The target is translation initiation factor 2 subunit beta.

Target sequence: MEYAEMLKEAMHSLPESSFEKQRFEVPKVIGHLQGNITVISNFRQIASTLRREPEHLLKFVLKELATPGSLKPKGLLIGAKVPAIKINEKIRQYAHEYVLCRECGKPDTQLLKEDNLAYLKCTACGTKYPVKGRG

Starting minibinder sequence: SRKRMIRLFKKAIVSGRRIYMLYGDLSDEELLRNLRKIFRIYFGKSQKKLIERLSKDILKIFQ

Co-folded model of the target and the binder:
């Protein structure tokens, strides 16, 4: 019994689409420091690219950064100095959990709320599964 | 059990594809770092040799 045999068996049990090398481009934040505040000017554009509500993305990012913040017309204001690389990492974590299908990996997904429960539905492979409600 | 382990390997492959899709503009070292983080959750951090080997093999699948 061995690692190699188990890996081969796992690979052969997955559809060929599981091995497609397609990239999913998430726009990087555009921002600057304003004193002790970080301003992200393209936050709504990023949420639109992910096809998600800006408020859902906002709650996730602020919770993961453990910082206060708010969404203003000029962009996301974070009440701390946060490097862009950290913010980008949290947005990628969001996409991993709430945008890419856990079964086929494709981004063709919808976030649904039913009876205070959140679900992700993939229109590419048809799967539907629960996700954490607010991140 | 062997069936449970194969199920975890399947999850690891799909997660690896998702990491590759999201982090494709990053270096191989950064990709491996993200794979190790996820695989510690799947297999437990005590499985260091397994996690390291699997992270490298899954990265090779998608390069």

All structures and binding outcomes here are computed from models of the complex, not measured.

## Design 1: Arg17Lys

Arg17, in the binder's first helix, rests against target Ser18, forms a salt bridge with Glu20 and hydrogen-bonds to the backbone of Glu20 and Cys104. If Arg17Lys is applied, predicted binding goes up, and this design becomes the running best. Lysine keeps the contacts with target Ser18 and Cys104 and trades Glu20 for the backbone of Ser17. Its compact charged tip may fit better among these backbone groups.

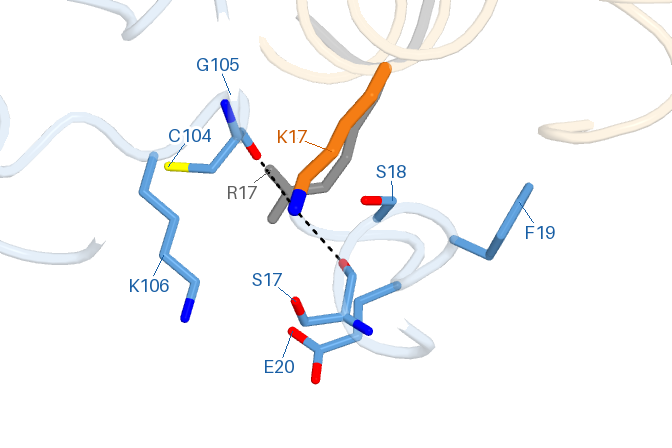
Arg17Lys, with the old side chain in gray, the new one in orange and target residues, including Ser17, Ser18, Glu20 and Cys104, in blue. These views use one predicted model apiece and draw its polar contacts as dashes; the discussion ignores those that don't recur across predictions.

## Design 2: Val14Glu

Binder Val14, in the first helix, touches target loop residues Glu103 and Cys104. Val14Glu leaves the modelled hold on the target looser than that of the running best, so valine stays. The glutamate reaches target Leu14 but lies close to Glu103, and repulsion between the negative charges is the likely cost.

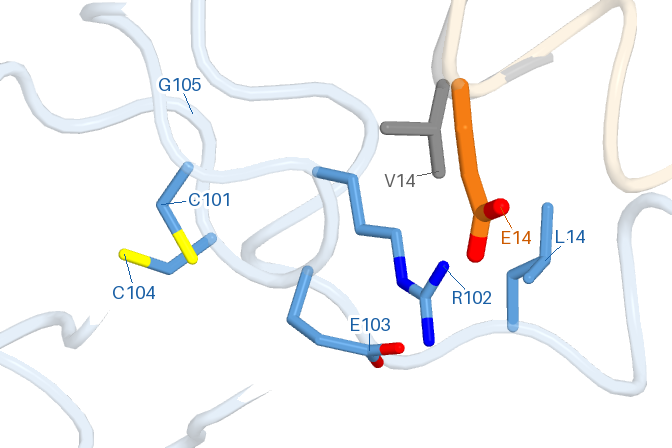
Val14Glu, with target Leu14, Glu103 and Cys104.

## Design 3: Phe62Leu

Phe62, at the end of the binder's third helix, lies against target Phe19. When introduced, Phe62Leu impairs predicted binding and is dropped. Leucine only grazes target Ser18 and Lys21 and no longer meets Phe19, which suggests that the contact between aromatic rings is worth keeping.

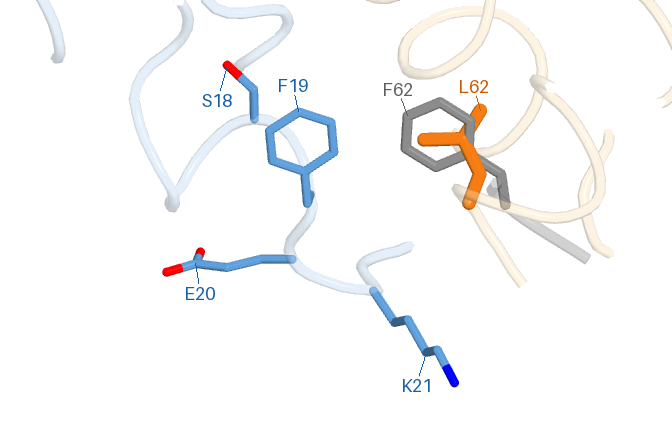
Phe62Leu, with target Ser18, Phe19 and Lys21.

## Design 4: Leu22Glu/Tyr23Leu

Near the end of the first helix, binder Leu22 nestles among target Phe24, Ala95, His96 and Leu100, while binder Tyr23 touches target Arg92 and hydrogen-bonds to Glu89. Leu22Glu/Tyr23Leu is expected to leave the binder holding far less tightly, and neither substitution is kept.

The model cannot place the new residues reliably. Burying a charge in a largely nonpolar patch is a plausible cause, but its effect cannot be separated from losing the tyrosine.

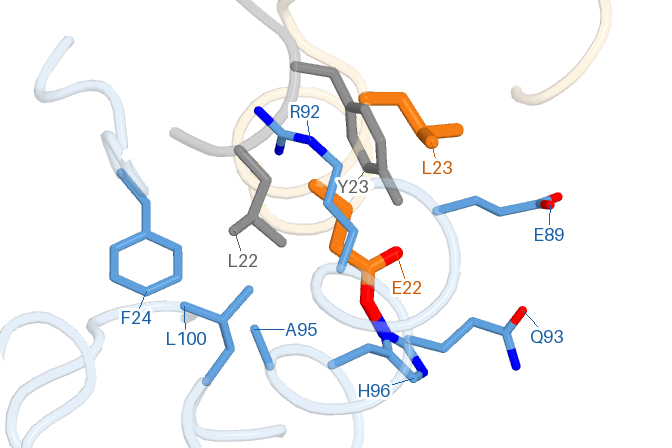
Leu22Glu/Tyr23Leu, with target Phe24, Glu89, Arg92, His96 and Leu100.

## Design 5: Gln63Tyr

The binder's last residue, Gln63, hydrogen-bonds through its backbone to target Lys21. If Gln63Tyr is applied, computed binding goes down, so the running best stands. Tyrosine finds no stable contact with the target, and apparently offers nothing in exchange for the lost bond.

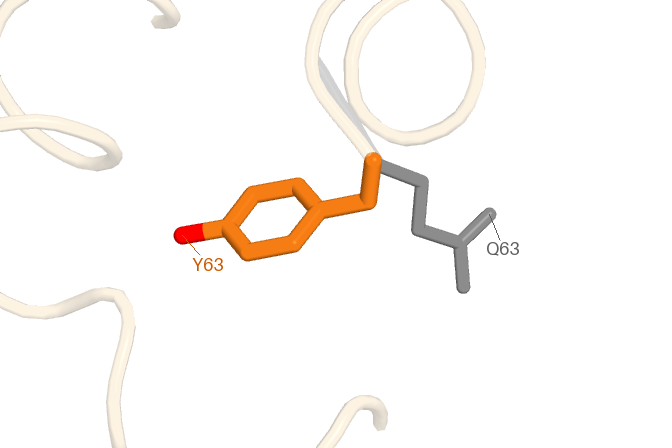
Gln63Tyr, with no target residue near enough to be drawn.

## Design 6: Arg18Tyr/Leu26Asp

Binder Arg18, in the first helix, hydrogen-bonds to the backbone of target His96 and lies against His96, Leu100, Arg102 and Gly105. Binder Leu26, in the following loop, just brushes target Arg92. Arg18Tyr/Leu26Asp leaves the predicted hold far looser and is discarded.

The aspartate gains a salt bridge with target Arg92. The tyrosine hydrogen-bonds to target Gln22 and picks up Phe24, Lys106 and Pro107, but leaves His96 and Arg102. Losing the arginine may outweigh these gains, though neither substitution is tested alone.

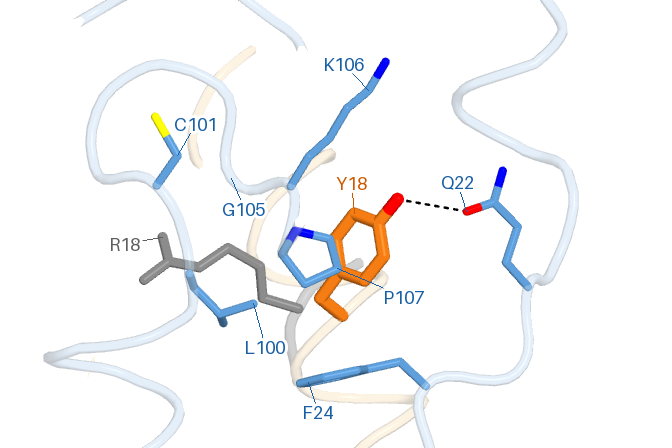
Arg18Tyr, with target Gln22, Phe24, Leu100 and Pro107.

## Design 7: Leu22Val

Binder Leu22 still sits among target Phe24, Ala95, His96 and Leu100. When introduced, Leu22Val improves predicted binding, and it joins Arg17Lys in the running best. Valine keeps target His96 and Leu100, gives up Phe24 and Ala95, and now touches Arg92, which also hydrogen-bonds to the valine's backbone. A smaller side chain that remains nonpolar may let this end of the helix settle more comfortably.

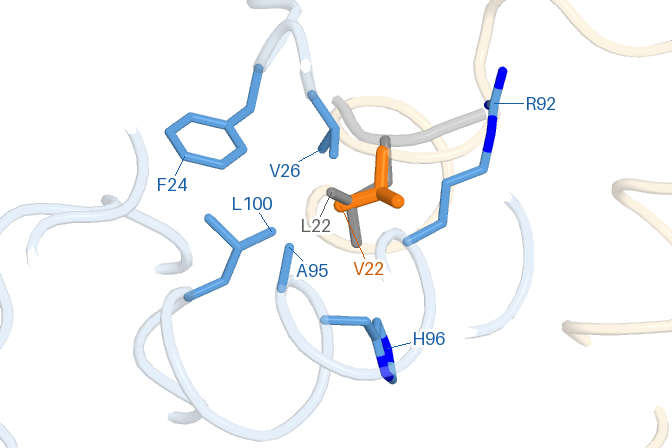
Leu22Val, with target Phe24, Arg92, His96 and Leu100.

## Design 8: Arg18Gln/Phe62Ile

Binder Arg18 holds target His96 and the loop beyond it, while binder Phe62 meets target Phe19. Arg18Gln/Phe62Ile is predicted to leave the binder attached far less tightly, and is set aside. Neither new residue has a dependable modelled position, so contacts cannot explain the result or apportion it.

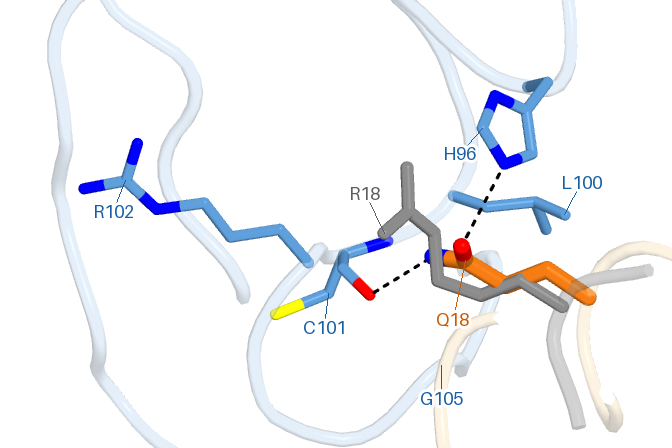
Arg18Gln, with target His96, Leu100, Arg102 and Gly105.

## Design 9: Lys10Gln/Arg18Glu

In the binder's first helix, Lys10 lies along target Ala10, Ser13 and Leu14, and binder Arg18 bonds to the backbone of target His96. If Lys10Gln/Arg18Glu is applied, predicted binding falls sharply, so neither is carried forward.

The glutamine keeps the same neighbours and hydrogen-bonds to target Ser13. The glutamate hydrogen-bonds to target His96, but the bond to its backbone is gone. A carboxylate cannot donate a hydrogen bond to a backbone carbonyl as arginine can, which may account for part of the loss.

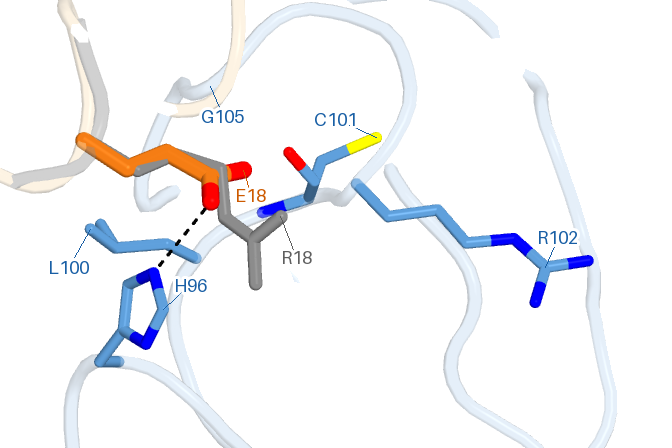
Arg18Glu, with target His96, Leu100, Arg102 and Gly105.

## Design 10: Ile19Tyr/Asp25Pro

Binder Ile19, in the first helix, touches target His96, and binder Asp25, in the loop, forms salt bridges with target Arg23 and Arg92. Ile19Tyr/Asp25Pro leaves the computed hold far looser than that of the running best, which is unchanged.

Tyrosine still touches target His96, but proline makes no lasting contact, and binder Tyr20 loses target Lys21, Gln22 and Arg23. Either a stiffened loop or the bulkier ring could be shifting this region.

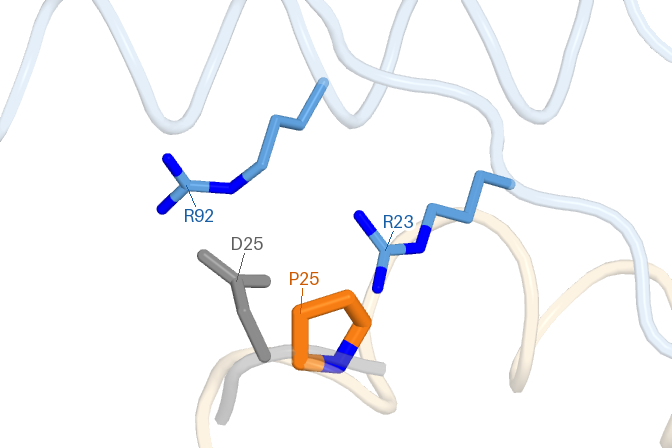
Asp25Pro, with target Arg23 and Arg92.

## Design 11: Lys10Val/Met21Leu

Binder Lys10 touches target Ala10, Ser13 and Leu14. Further along the same helix, binder Met21 contacts target Gln22, Phe24 and Leu100, and its backbone hydrogen-bonds to Arg23 and Phe24. When introduced, Lys10Val/Met21Leu improves predicted binding, and both substitutions enter the running best.

Valine keeps target Ala10 and Leu14, while leucine keeps Gln22 and Leu100 without the backbone bonds. Binder Ile13 gains target Leu7, and binder Lys17 shifts its bond from the backbone of target Ser17 to that of Ser18. Valine plausibly suits its nonpolar neighbours better than lysine does, but either substitution could supply the gain.

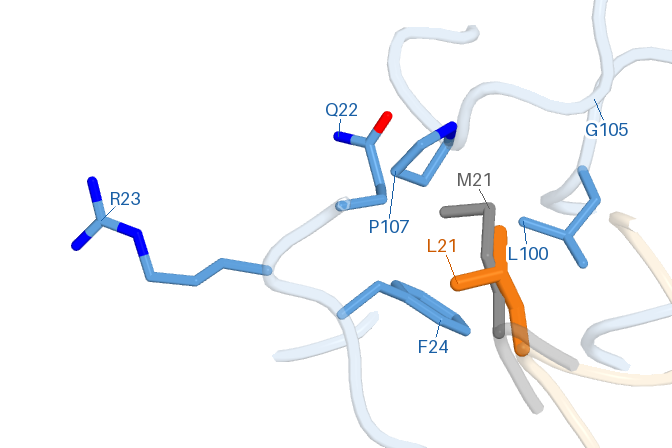
Met21Leu, with target Gln22, Arg23, Phe24 and Leu100.

## Design 12: Asp25Gln

Binder Asp25 now forms salt bridges with target Lys28 and Arg92, but also sits near target Glu25. Asp25Gln is expected to leave the binder holding about as tightly, and is not adopted. Glutamine only skims target Glu25, Val26 and Lys28. Removing the charge takes away both attraction and repulsion, which may roughly cancel.

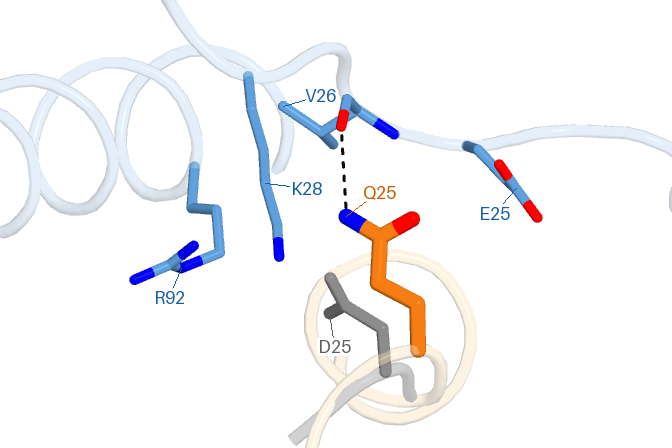
Asp25Gln, with target Glu25, Val26, Lys28 and Arg92.

## Design 13: Arg18Tyr/Leu54Ile

Binder Arg18 contacts target His96, Leu100, Arg102 and Gly105, and Leu54, in the binder's third helix, touches target Tyr3. If Arg18Tyr/Leu54Ile is applied, modelled binding drops steeply, and the pair is discarded.

Isoleucine still meets target Tyr3, whereas the new tyrosine retains only Leu100, and binder Leu21 and Val22 lose contacts too. This points toward position 18, without clearing Leu54Ile.

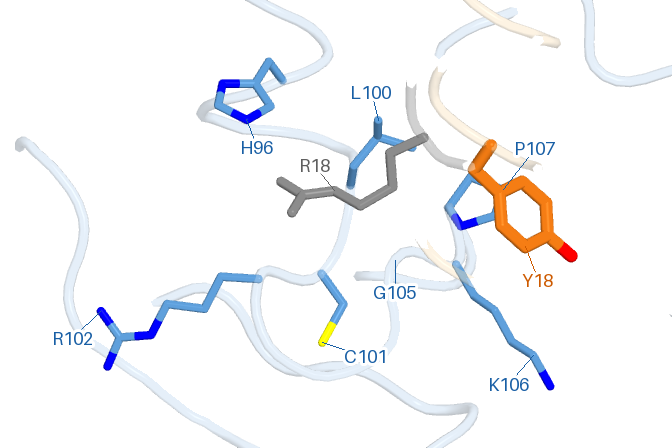
Arg18Tyr, with target His96, Leu100, Arg102 and Gly105.

## Design 14: Gln63Asp

Binder Gln63 still offers its backbone to target Lys21. Gln63Asp leaves the predicted hold about as it was, so glutamine stays. Aspartate loses the hydrogen bond and hardly reaches target Lys21. Its negative charge near that lysine may provide compensation that tyrosine could not.

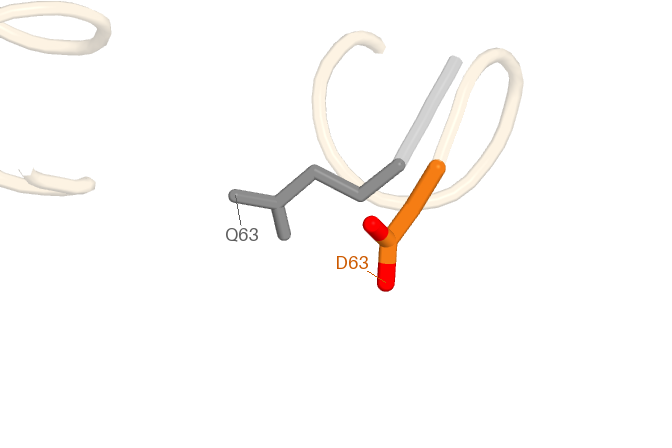
Gln63Asp, with no target residue near enough to be drawn.

## Design 15: Leu21Ile/Tyr23Asn

Binder Leu21 touches target Gln22 and Leu100, while binder Tyr23 lies against target Glu89 and Arg92 and hydrogen-bonds to Glu89. When introduced, Leu21Ile/Tyr23Asn severely impairs predicted binding and is not kept.

Isoleucine retains leucine's partners and adds target Phe24. Asparagine hydrogen-bonds to target Arg92 but loses Glu89 and the ring's packing. The missing tyrosine is a likely contributor, although isoleucine, which branches close to the backbone, may also suit the helix less well.

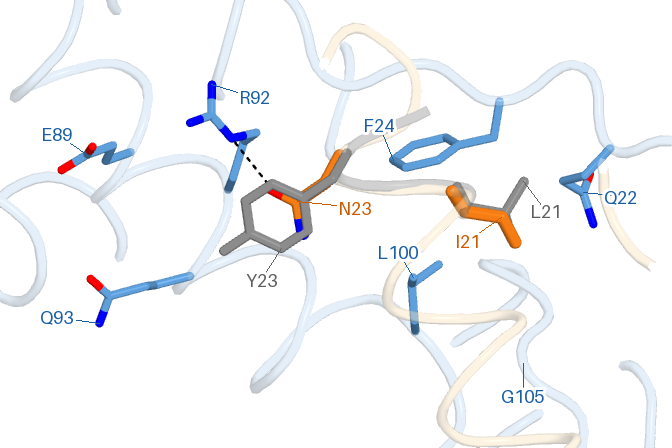
Leu21Ile/Tyr23Asn, with target Gln22, Phe24, Glu89, Arg92 and Leu100.

## Design 16: Lys17Arg/Leu54Ile

Binder Lys17 bonds to the backbone of target Ser18 and touches Gly105, and binder Leu54 rests on target Tyr3. Lys17Arg/Leu54Ile is predicted to leave the binder holding far less tightly, so the running best stands.

Arginine adds hydrogen bonds to target Gln22 and the Glu20 backbone, and isoleucine keeps Tyr3. These contacts do not explain the loss, though it agrees with the earlier preference for lysine.

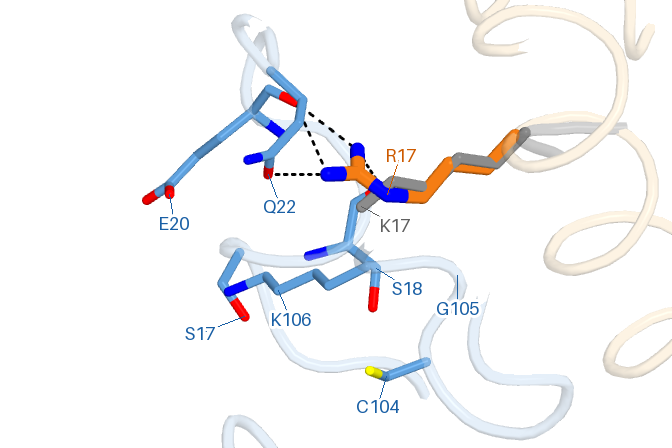
Lys17Arg, with target Ser18, Glu20, Gln22 and Gly105.

## Design 17: Lys17Arg/Asp25Glu

Binder Lys17 spans target Ser18 and Gly105, while binder Asp25 pairs with target Lys28 and Arg92. If Lys17Arg/Asp25Glu is applied, computed binding goes far down, and both are dropped.

Glutamate preserves the salt bridges, and arginine bonds to the target backbone at Ser18, Glu20 and Gly105. However, binder Val22 loses its bond to target Arg92, and binder Tyr23 loses target Glu89. Accommodating either larger side chain may unseat the end of the helix.

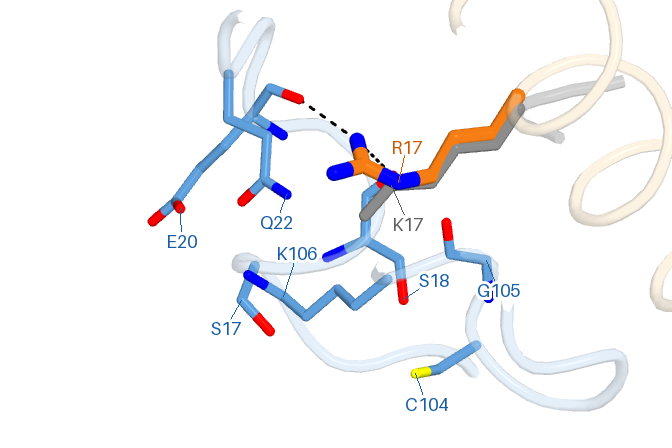
Lys17Arg, with target Ser18, Glu20 and Gly105.

## Design 18: Leu21Ala/Gln63Met

Binder Leu21 rests against target Gln22 and Leu100, and the backbone of binder Gln63 bonds to target Lys21. Leu21Ala/Gln63Met leaves the modelled hold looser and is not carried forward.

Alanine restores the backbone bonds to target Arg23 and Phe24 but gives up leucine's packing, while methionine only grazes target Lys21. The loss at either site could outweigh the recovered bonds.

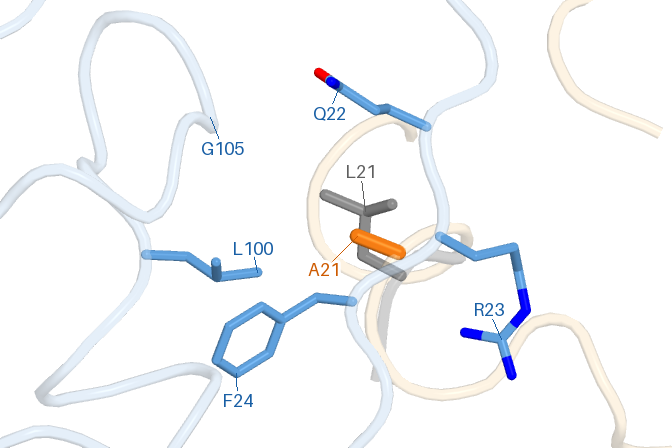
Leu21Ala, with target Gln22, Arg23, Phe24 and Leu100.

## What the predictions favor

The overall best is design 11, which carries Lys10Val/Arg17Lys/Met21Leu/Leu22Val. Its predicted binding is far better than that of the starting design, and its interface is modelled with confidence.

Final sequence: SRKRMIRLFVKAIVSGKRIYLVYGDLSDEELLRNLRKIFRIYFGKSQKKLIERLSKDILKIFQ

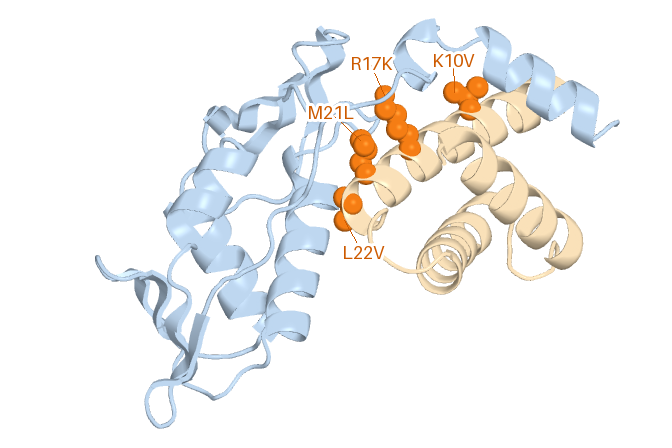
The final complex, with the target in pale blue, the binder in pale orange and the side chains of Lys10Val/Arg17Lys/Met21Leu/Leu22Val as orange spheres.

The predictions favor a nonpolar face against the target's N-terminal helical region. Binder Met5, Ile6, Phe9, Val10 and Ile13, with Leu50, Leu54, Ile61 and Phe62, cover a surface running from target Tyr3 to Phe19, though most of these positions are untested. Single substitutions favor phenylalanine over leucine at binder position 62, and valine over glutamate at 14, beside target Glu103.

Where the binder's first helix meets exposed target backbone, the models prefer lysine at 17 and arginine at 18. Every design replacing Arg18 is predicted to bind far worse, although each carries a second substitution. Further along the binder, they favor a small nonpolar valine at 22 and, on evidence from paired substitutions, leucine at 21 and tyrosine at 23. Positions 25 and 63 tolerate glutamine and aspartate respectively, without gain.

The predictions argue against negative charge at binder position 14 and probably at 18 and 22, against tyrosine at 63, and against Ile19Tyr combined with Asp25Pro. They also caution against choosing a residue for its hydrogen bonds alone, since several designs gain bonds while losing predicted affinity.